Nanobody design against the fimbrial chaperone StdC

The target was the fimbrial chaperone protein StdC from Enterobacteriaceae.

Target sequence: MTSRKRKLTAERNAGHLTLRNPTPYYITVAWLGADRSHRLSGFREGVMVPPLGNLPLKAVLPAETRTLWVGYIDDYGGLQMNRYTCDALNCAFKDAGATS

Starting nanobody, numbered sequentially along the chain: QVQLQQSGGGLVQAGGSLRLSCAASGRIYEILAVGWFRQAPGKEREFVGGIGYVFNTTTYADSVRGRFTISRDDAKATVYLQMNSLKPEDTAVYYCATSLYAGDTSRRGKYSIWGQGTQVTVSS

This is the structural model for those sequences.
Amino acid sequence: MTSRKRKLTAERNAGHLTLRNPTPYYITVAWLGADRSHRLSGFREGVMVPPLGNLPLKAVLPAETRTLWVGYIDDYGGLQMNRYTCDALNCAFKDAGATS
Amino acid sequence: QVQLQQSGGGLVQAGGSLRLSCAASGRIYEILAVGWFRQAPGKEREFVGGIGYVFNTTTYADSVRGRFTISRDDAKATVYLQMNSLKPEDTAVYYCATSLYAGDTSRRGKYSIWGQGTQVTVSS
Repeated sequence: MTSRKRKLTAERNAGHLTLRNPTPYYITVAWLGADRSHRLSGFREGVMVPPLGNLPLKAVLPAETRTLWVGYIDDYGGLQMNRYTCDALNCAFKDAGATS
Repeated sequence: QVQLQQSGGGLVQAGGSLRLSCAASGRIYEILAVGWFRQAPGKEREFVGGIGYVFNTTTYADSVRGRFTISRDDAKATVYLQMNSLKPEDTAVYYCATSLYAGDTSRRGKYSIWGQGTQVTVSS
């Protein structure tokens, strides 16, 4: 079963992330980190990305970083943790990071 | 998975202050809420206050509002309960707990991992 929320992407502009939501649903993002141990600087609390919208953040992903872990809240209120792969400008879903 | 270690309890005179700590380890990314509960002798465990990580909201039981403050130190994966203006009726064993689910932090049934408890005794 594939989550439609995996269509969420991130753009980095001078390191600052903008989340892009191409779906017709709100996406609540509760985790942004280069790993699963620490949230990004500037991302302390979750954000709601509006349908068909963009949300610029203060959160910074350094330019050399090629992995972004994105945790979003599913329909049951639980966390769905996913690994994203980044180039210099964009991060997109790579795989479900559910395996430990 | 997630382990909780509490500290900071003890004996204090009425009007005094204490700070309780709840340190988490393990898969800390799974924590979406931390709640503080207390249980006085002969009473049911009751909600004291909670912090929801998704919306960074704090909620307090009416009996402690304005006197107790929850804060968090993400670098240490620790949540604090600052208790000021303590009263004898605050005497209880205090528990922190974590939830894997977003939503109302006051619902005891949403918490699956509980700390070991710490005694707070407020003398008159």

All structures and binding effects described here were predicted by computation, not measured.

1. The first candidate carried Y101->K in the binder's CDR3, where the tyrosine had rested on target G77 and G78. Predicted binding was stronger, and this became the current lead. The lysine kept the G77 contact and hydrogen-bonded to the backbone of target Y76, while binder L32 reached target G78. Glycines leave the backbone exposed, which may have suited a long, flexible side chain.

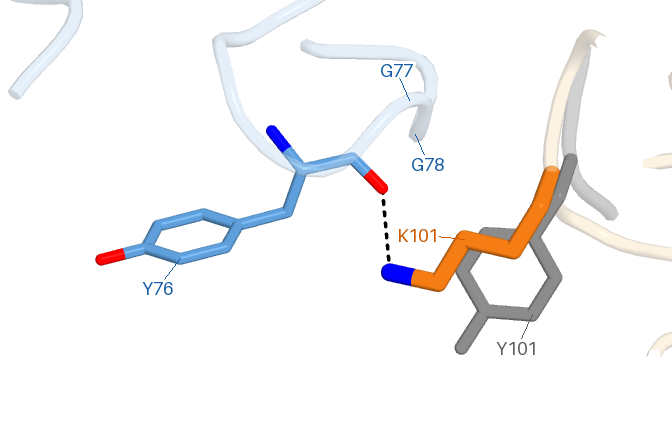
Y101->K beside target Y76, G77 and G78, with the old side chain in gray, the new one in orange and the target in blue. The close-ups each come from a single predicted structure, whose polar contacts are dashed; some don't hold up in repeat predictions, and the text doesn't count them.

2. Y29->S removed a CDR1 ring that lay against target W31, R36 and M81. The mutation was predicted to weaken binding greatly, and no reliable pose emerged. In this background, serine probably could not make up for the ring's lost packing.

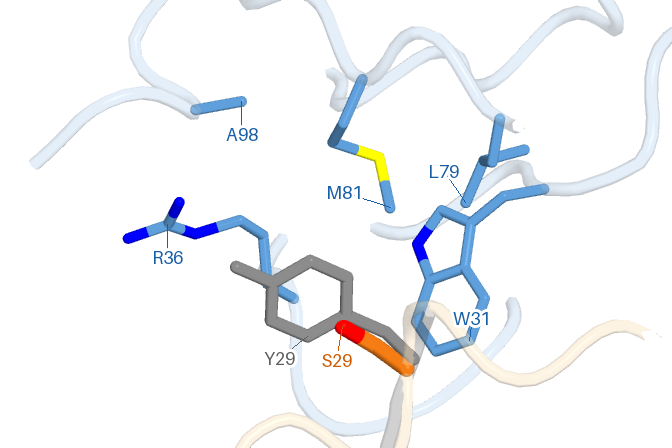
Y29->S overlaid on the earlier pose, near target W31, R36 and M81.

3. V54->Y/A102->Y enlarged two small residues. V54 in CDR2 had touched target A30 and formed a backbone hydrogen bond with target G46, and A102 in CDR3 had a similar bond with target G77. The candidate was far inferior by the score and could not be placed with confidence. Either ring may have crowded a spot where the backbones came close.

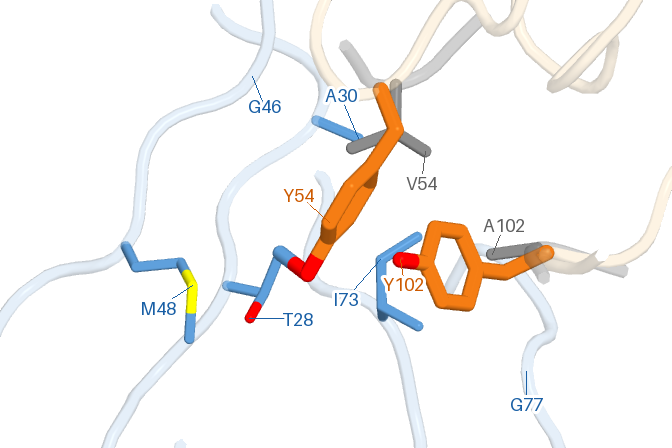
V54->Y/A102->Y near target A30, G46, I73 and G77.

4. L32->S/F55->A shortened a CDR1 leucine that contacted target I73 and G78, and a CDR2 phenylalanine that contacted target G46 and M48. Predicted binding was much weaker, with no dependable model of the complex. Lost hydrophobic surface was a likely cause, though neither mutation was tested alone.

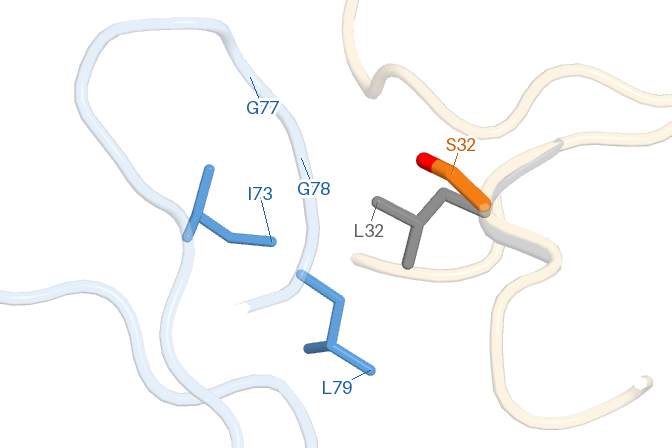
L32->S overlaid on the earlier pose, near target I73, G78 and L79.

5. R27->V replaced a CDR1 arginine that only grazed target S100. Predicted binding was essentially unchanged, so the current lead stayed. The valine made no consistent contact, suggesting that this position contributed little in this pose.

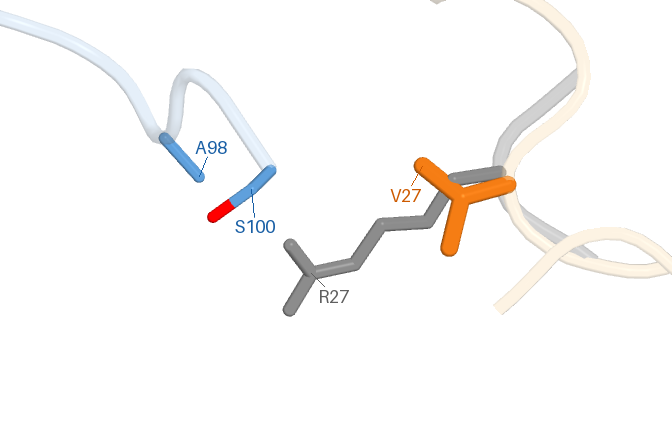
R27->V near target A98 and S100.

6. L100->R altered a CDR3 residue in marginal contact with target G77, G78 and L79. This candidate was superior by the score and became the current lead, now carrying R100 and K101. The arginine touched the same residues just as lightly, and binder V54 lost its contact with target A30. The contacts did not explain the gain.

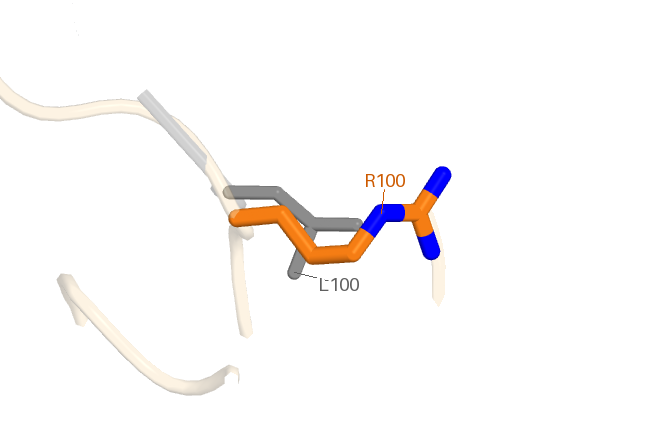
L100->R, with no target residue near enough to be drawn.

7. V54->F/F55->E changed neighbors in CDR2. V54 had packed against target I73 and shared a backbone hydrogen bond with target G46, while F55 lay on target M48. The pair was predicted to weaken binding sharply and gave no trustworthy pose. Extra bulk at 54 or a charge beside the nonpolar methionine could have been responsible.

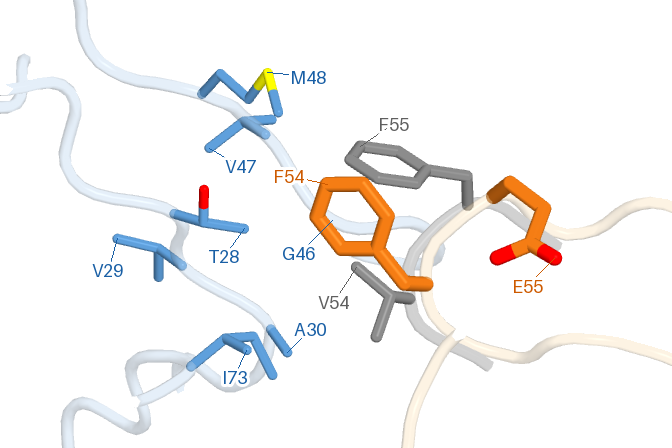
V54->F/F55->E near target G46, M48 and I73.

8. L32->I moved the branch point of a side chain that touched target I73, G78 and L79. Predicted binding was weaker. Isoleucine retained only the L79 contact, and binder K101 lost its hydrogen bond to target Y76. Since both residues are hydrophobic, leucine's shape and reach probably made the difference.

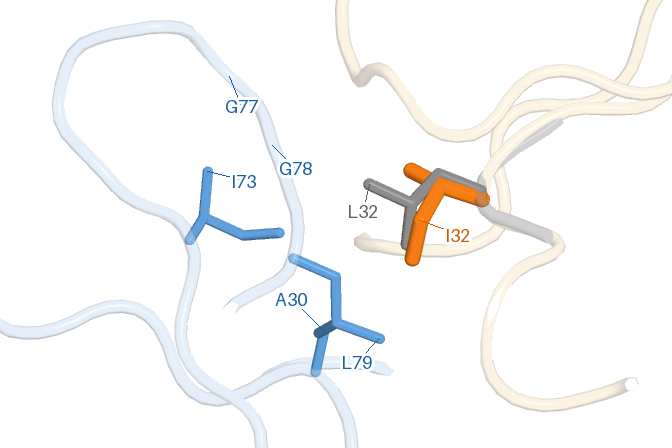
L32->I near target I73, G78 and L79.

9. Y29->S was tried again, now with binder R100 present and the tyrosine resting on target W31, R36, L79 and M81. The candidate was inferior by the score, though less severely than before. Serine kept all but the L79 contact and hydrogen-bonded to target R36, including its backbone. Binder G26 bonded to target S37, but binder R27 came up against the like charge of target R36. Binder K101 also lost its bond to target Y76, and binder L32 left target G78. The repulsion and these losses may have outweighed the new bonds.

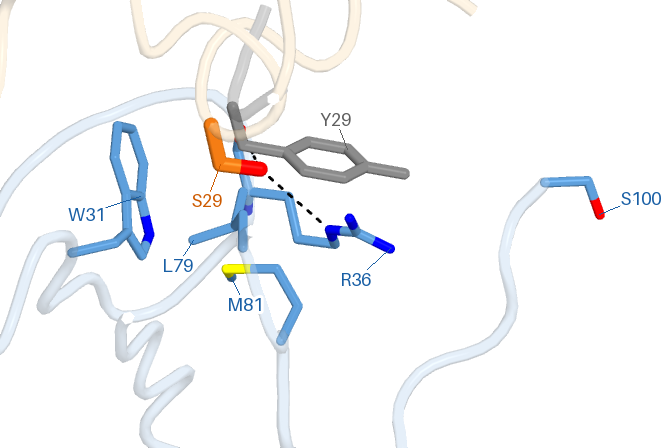
Y29->S near target W31, R36, L79 and M81.

10. I28->Y/L32->V/Y53->F combined two CDR1 mutations with one in CDR2. I28 had brushed target R36 and S37, L32 had packed against target I73, G78 and L79, and Y53 had skimmed target R39 and G46. Together they were predicted to weaken binding. Neither new ring found a lasting contact, and valine reached only target L79. Despite some new packing elsewhere, binder Y29 left target M81 and binder K101 lost its bond to target Y76. The resemblance to candidate 8 suggested that position 32 was partly responsible.

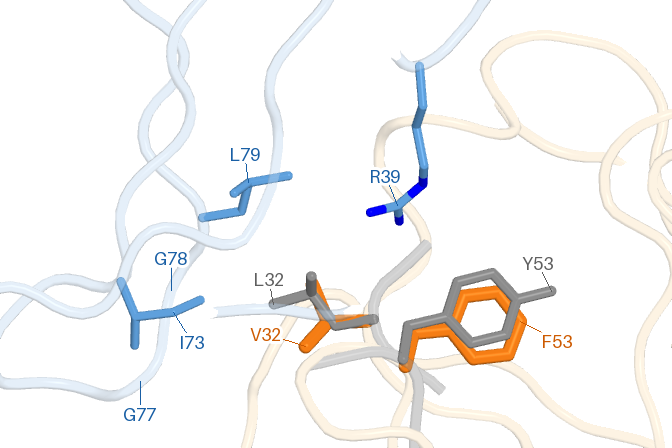
L32->V/Y53->F near target R39, I73, G78 and L79.

11. R27->F/Y29->S/K101->M changed CDR1 and CDR3 together. R27 had lightly touched target S100, Y29 had covered target W31, R36, L79 and M81, and K101 had bonded to the backbone of target Y76. Predicted binding was much stronger, and all three mutations entered the current lead. The pose shifted, with F27 lying against target R36 and M101 against target G77 and G78. Binder I28 and S29 both formed backbone hydrogen bonds with target R36 and packed on target W31, while binder G26 bonded to target S37. CDR2 gave up its bond to target G46 and its contact with target M48. An aromatic ring can pair favorably with arginine, so F27 may have relieved the repulsion seen in candidate 9, although no single mutation could take the credit.

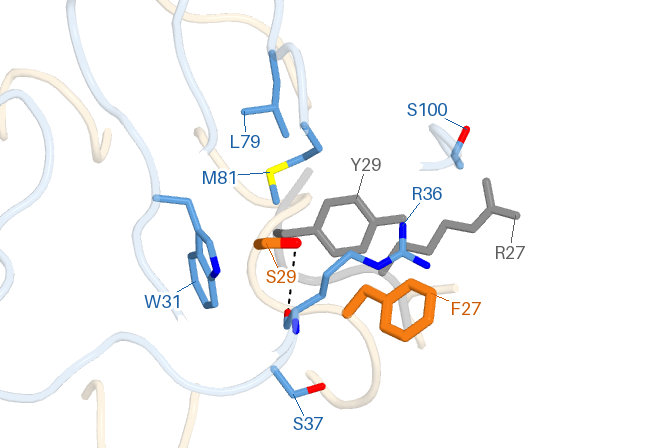
R27->F/Y29->S near target W31, R36, S37 and M81.

12. F27->I/Y53->S/A102->G trimmed a residue in each CDR. F27 had lain on target R36, Y53 had grazed target R39 and E45, and A102 had touched target I73 while bonding to the backbone of target G77. The result was inferior by the score. The binder adopted a different pose, with backbone hydrogen bonds from S53 to target D87 and from G102 to target A63, and no stable contact for I27. The smaller side chains may have failed to anchor it at the original site.

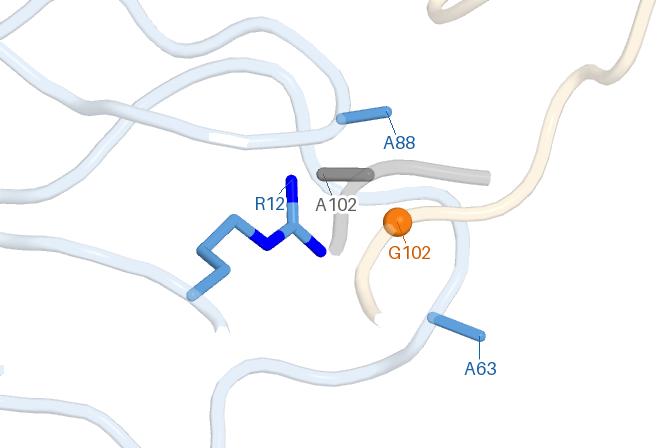
A102->G near target R12, A63 and A88, with the old binder overlaid on the new pose.

13. F27->A/I28->F/A102->R affected contacts in CDR1 and CDR3. F27 had packed on target R36, I28 on target W31 and S37, and A102 on target I73, with the latter two also making backbone bonds to target R36 and G77, respectively. Predicted binding was far weaker, and the pose was unresolved. Losing the ring at 27 or adding bulk at either backbone pairing could account for this.

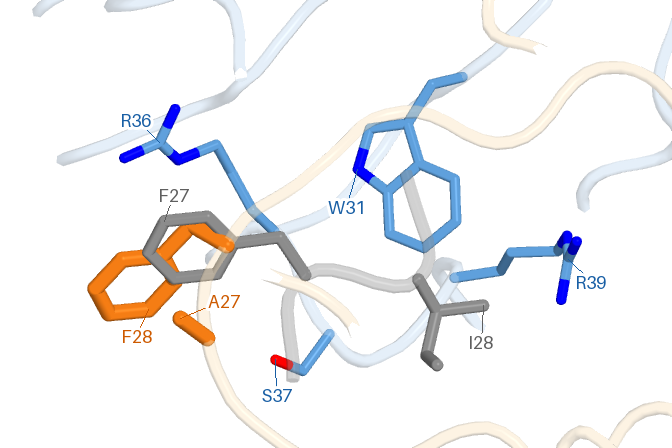
F27->A/I28->F overlaid on the earlier pose, near target W31, R36 and S37.

14. S29->Y restored the starting residue where serine had touched target W31, R36 and M81 and bonded to the R36 backbone. This single mutation was predicted to weaken binding substantially. Tyrosine made broader contact, adding target L79, A98 and T99. However, binder I28 lost its backbone bond to target R36, binder R100 lost its own to target L79, and binder M101 left target G77. The ring had been preferred in earlier leads, but here it probably hindered the close approach of the backbones.

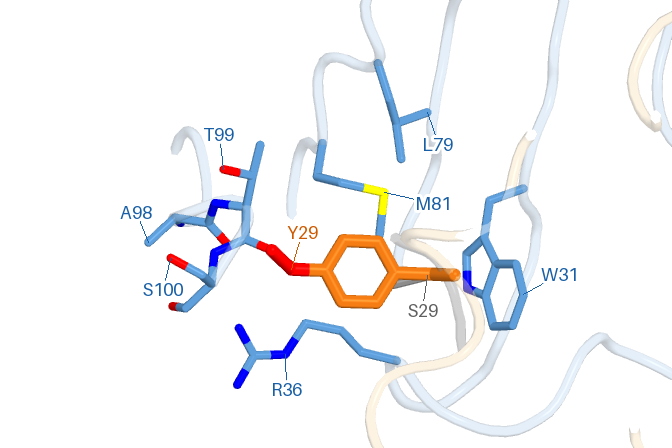
S29->Y near target W31, R36, L79, A98 and T99.

15. I28->N/L32->Q/V54->S made three aliphatic residues polar. I28 had packed against target W31 and S37, L32 against target L79, and V54 against target I73. The candidate was markedly inferior by the score and yielded no convincing pose. Polar groups are costly to bury, which probably made them poor partners for this largely nonpolar surface.

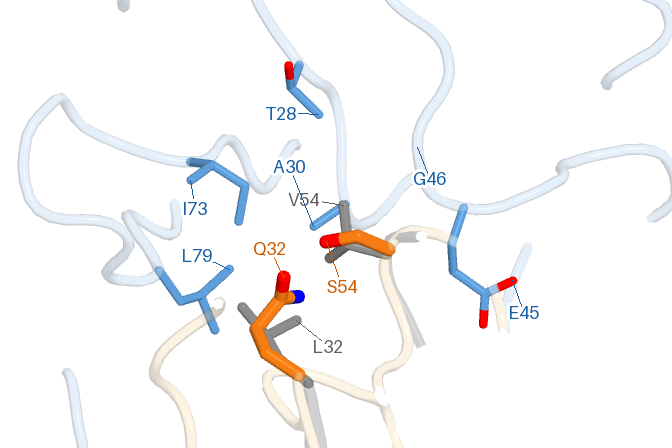
L32->Q/V54->S overlaid on the earlier pose, near target A30, I73 and L79.

16. F27->I/Y53->F/R100->Y replaced the ring on target R36, a tyrosine at the fringe of target R39 and E45, and an arginine that touched target L79 and T99 and bonded to the L79 backbone. Predicted binding was much weaker, and no pose could be trusted. The packing at 27 or the fit at 100 may have suffered, but the effects could not be separated.

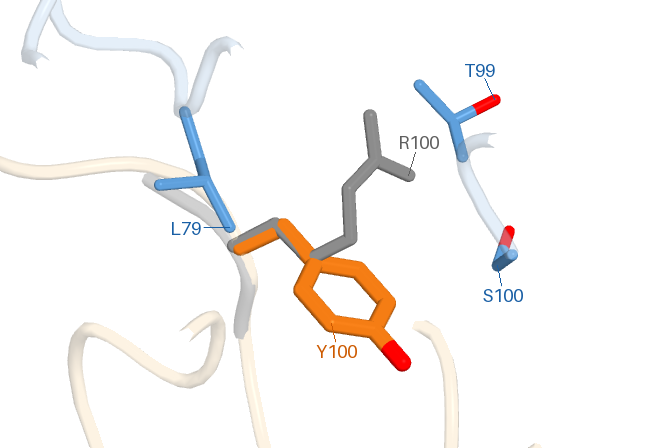
R100->Y overlaid on the earlier pose, near target L79, T99 and S100.

17. In L32->V/Y53->F/A102->K, the original L32 had contacted target L79, Y53 had brushed target R39 and E45, and A102 had sat against target I73 with a backbone bond to target G77. The combination was predicted to weaken binding severely, leaving the placement uncertain. Lysine may have been too long and too charged for the space beside target I73, compounding the shortening at 32.

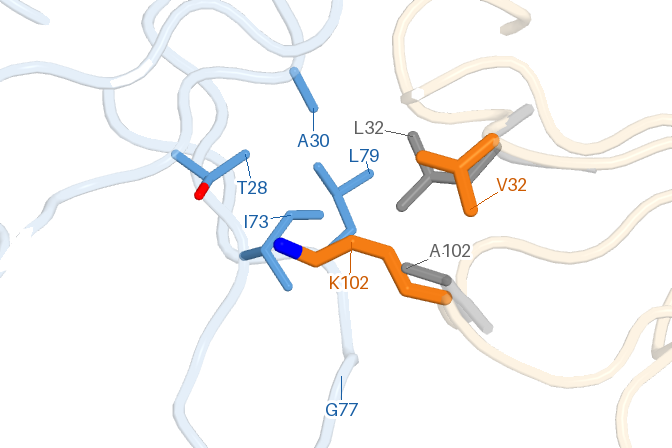
L32->V/A102->K overlaid on the earlier pose, near target I73, G77 and L79.

18. F27->R/I28->T/S29->Y rewrote the CDR1 stretch that packed around target W31 and R36 and paired with the R36 backbone. By the score, it was far inferior. The pose shifted, leaving R27 only grazing target T99 and S100, and binder T28 without a regular partner. Y29 touched target W31, R36 and M81 but made no hydrogen bonds. CDR2 regained its bond to target G46, while binder G26 lost its bond to target S37 and framework R72 lost a salt bridge to target E45. The loss of CDR1's backbone pairing was the likely cause.

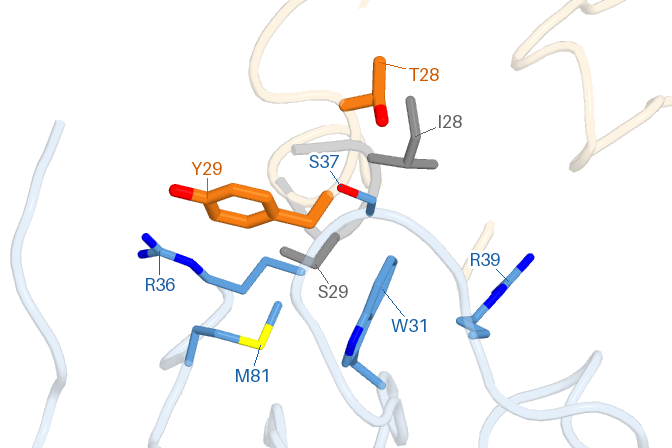
I28->T/S29->Y near target W31, R36, S37 and M81.

19. F27->W/N56->R enlarged the ring on target R36 and replaced a CDR2 asparagine that had no consistent contact. Predicted binding was stronger, and both mutations joined the current lead. W27 spanned target R36 and T99. R56 formed a salt bridge with target E45, bonded to its backbone and packed against target R44. These gains apparently outweighed the like charges now close together, binder R56 with target R44 and binder R100 with target R36. Either mutation, or both, could have supplied the improvement.

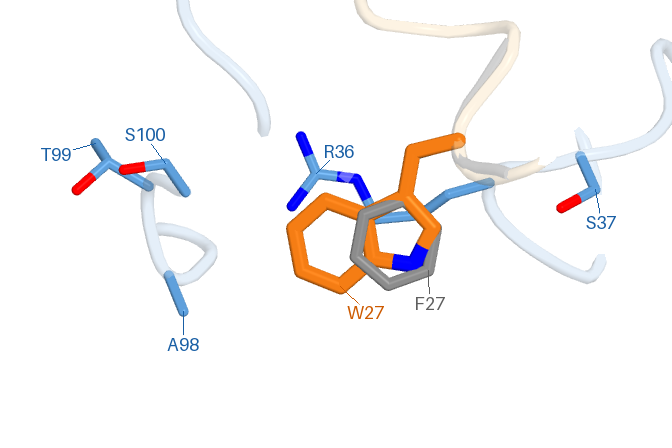
F27->W near target R36, S37 and T99.

Candidate 19 was the best design overall, with a confidently modelled interface and much stronger predicted binding than the starting nanobody. It carried R27->W/Y29->S/N56->R/L100->R/Y101->M.

Final sequence: QVQLQQSGGGLVQAGGSLRLSCAASGWISEILAVGWFRQAPGKEREFVGGIGYVFRTTTYADSVRGRFTISRDDAKATVYLQMNSLKPEDTAVYYCATSRMAGDTSRRGKYSIWGQGTQVTVSS

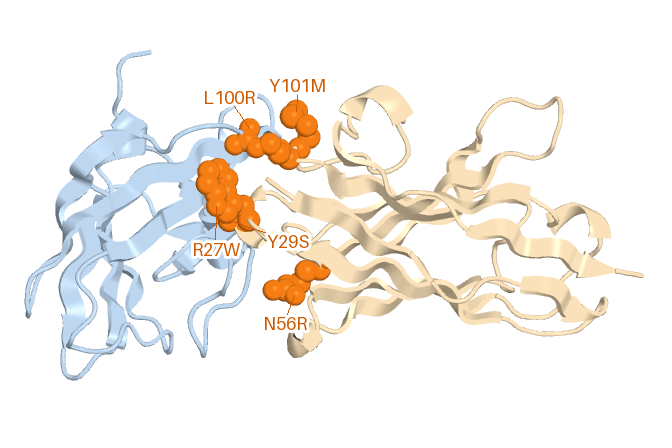
The final complex, with the target in pale blue, the binder in pale orange and the side chains that differ from the start as orange spheres.

The predictions favored a binder whose CDR1 paired with the target backbone at R36 and packed against target W31 and M81. This went with an aromatic residue at binder position 27, isoleucine at 28 and a small serine at 29, while binder E30 formed a salt bridge with target R36. Serine was preferred only after F27 and M101 had arrived, so these positions were best judged together.

Around target I73 and G77 to L79, the predictions favored modest nonpolar side chains, namely binder L32, V54, M101 and A102, with backbone bonds from R100 and A102. Binder R56 and R72 complemented target E45. The changes to avoid were bulky or charged residues at 102, large rings at 54, polar replacements at 28, 32 and 54, and beta-branching at 32. In the final pose, arginine at 27 and tyrosine at 29 were also disfavored. Most of these warnings came from combined mutations, and the firmest single-position evidence was for leucine at 32 and, in the later background, serine at 29.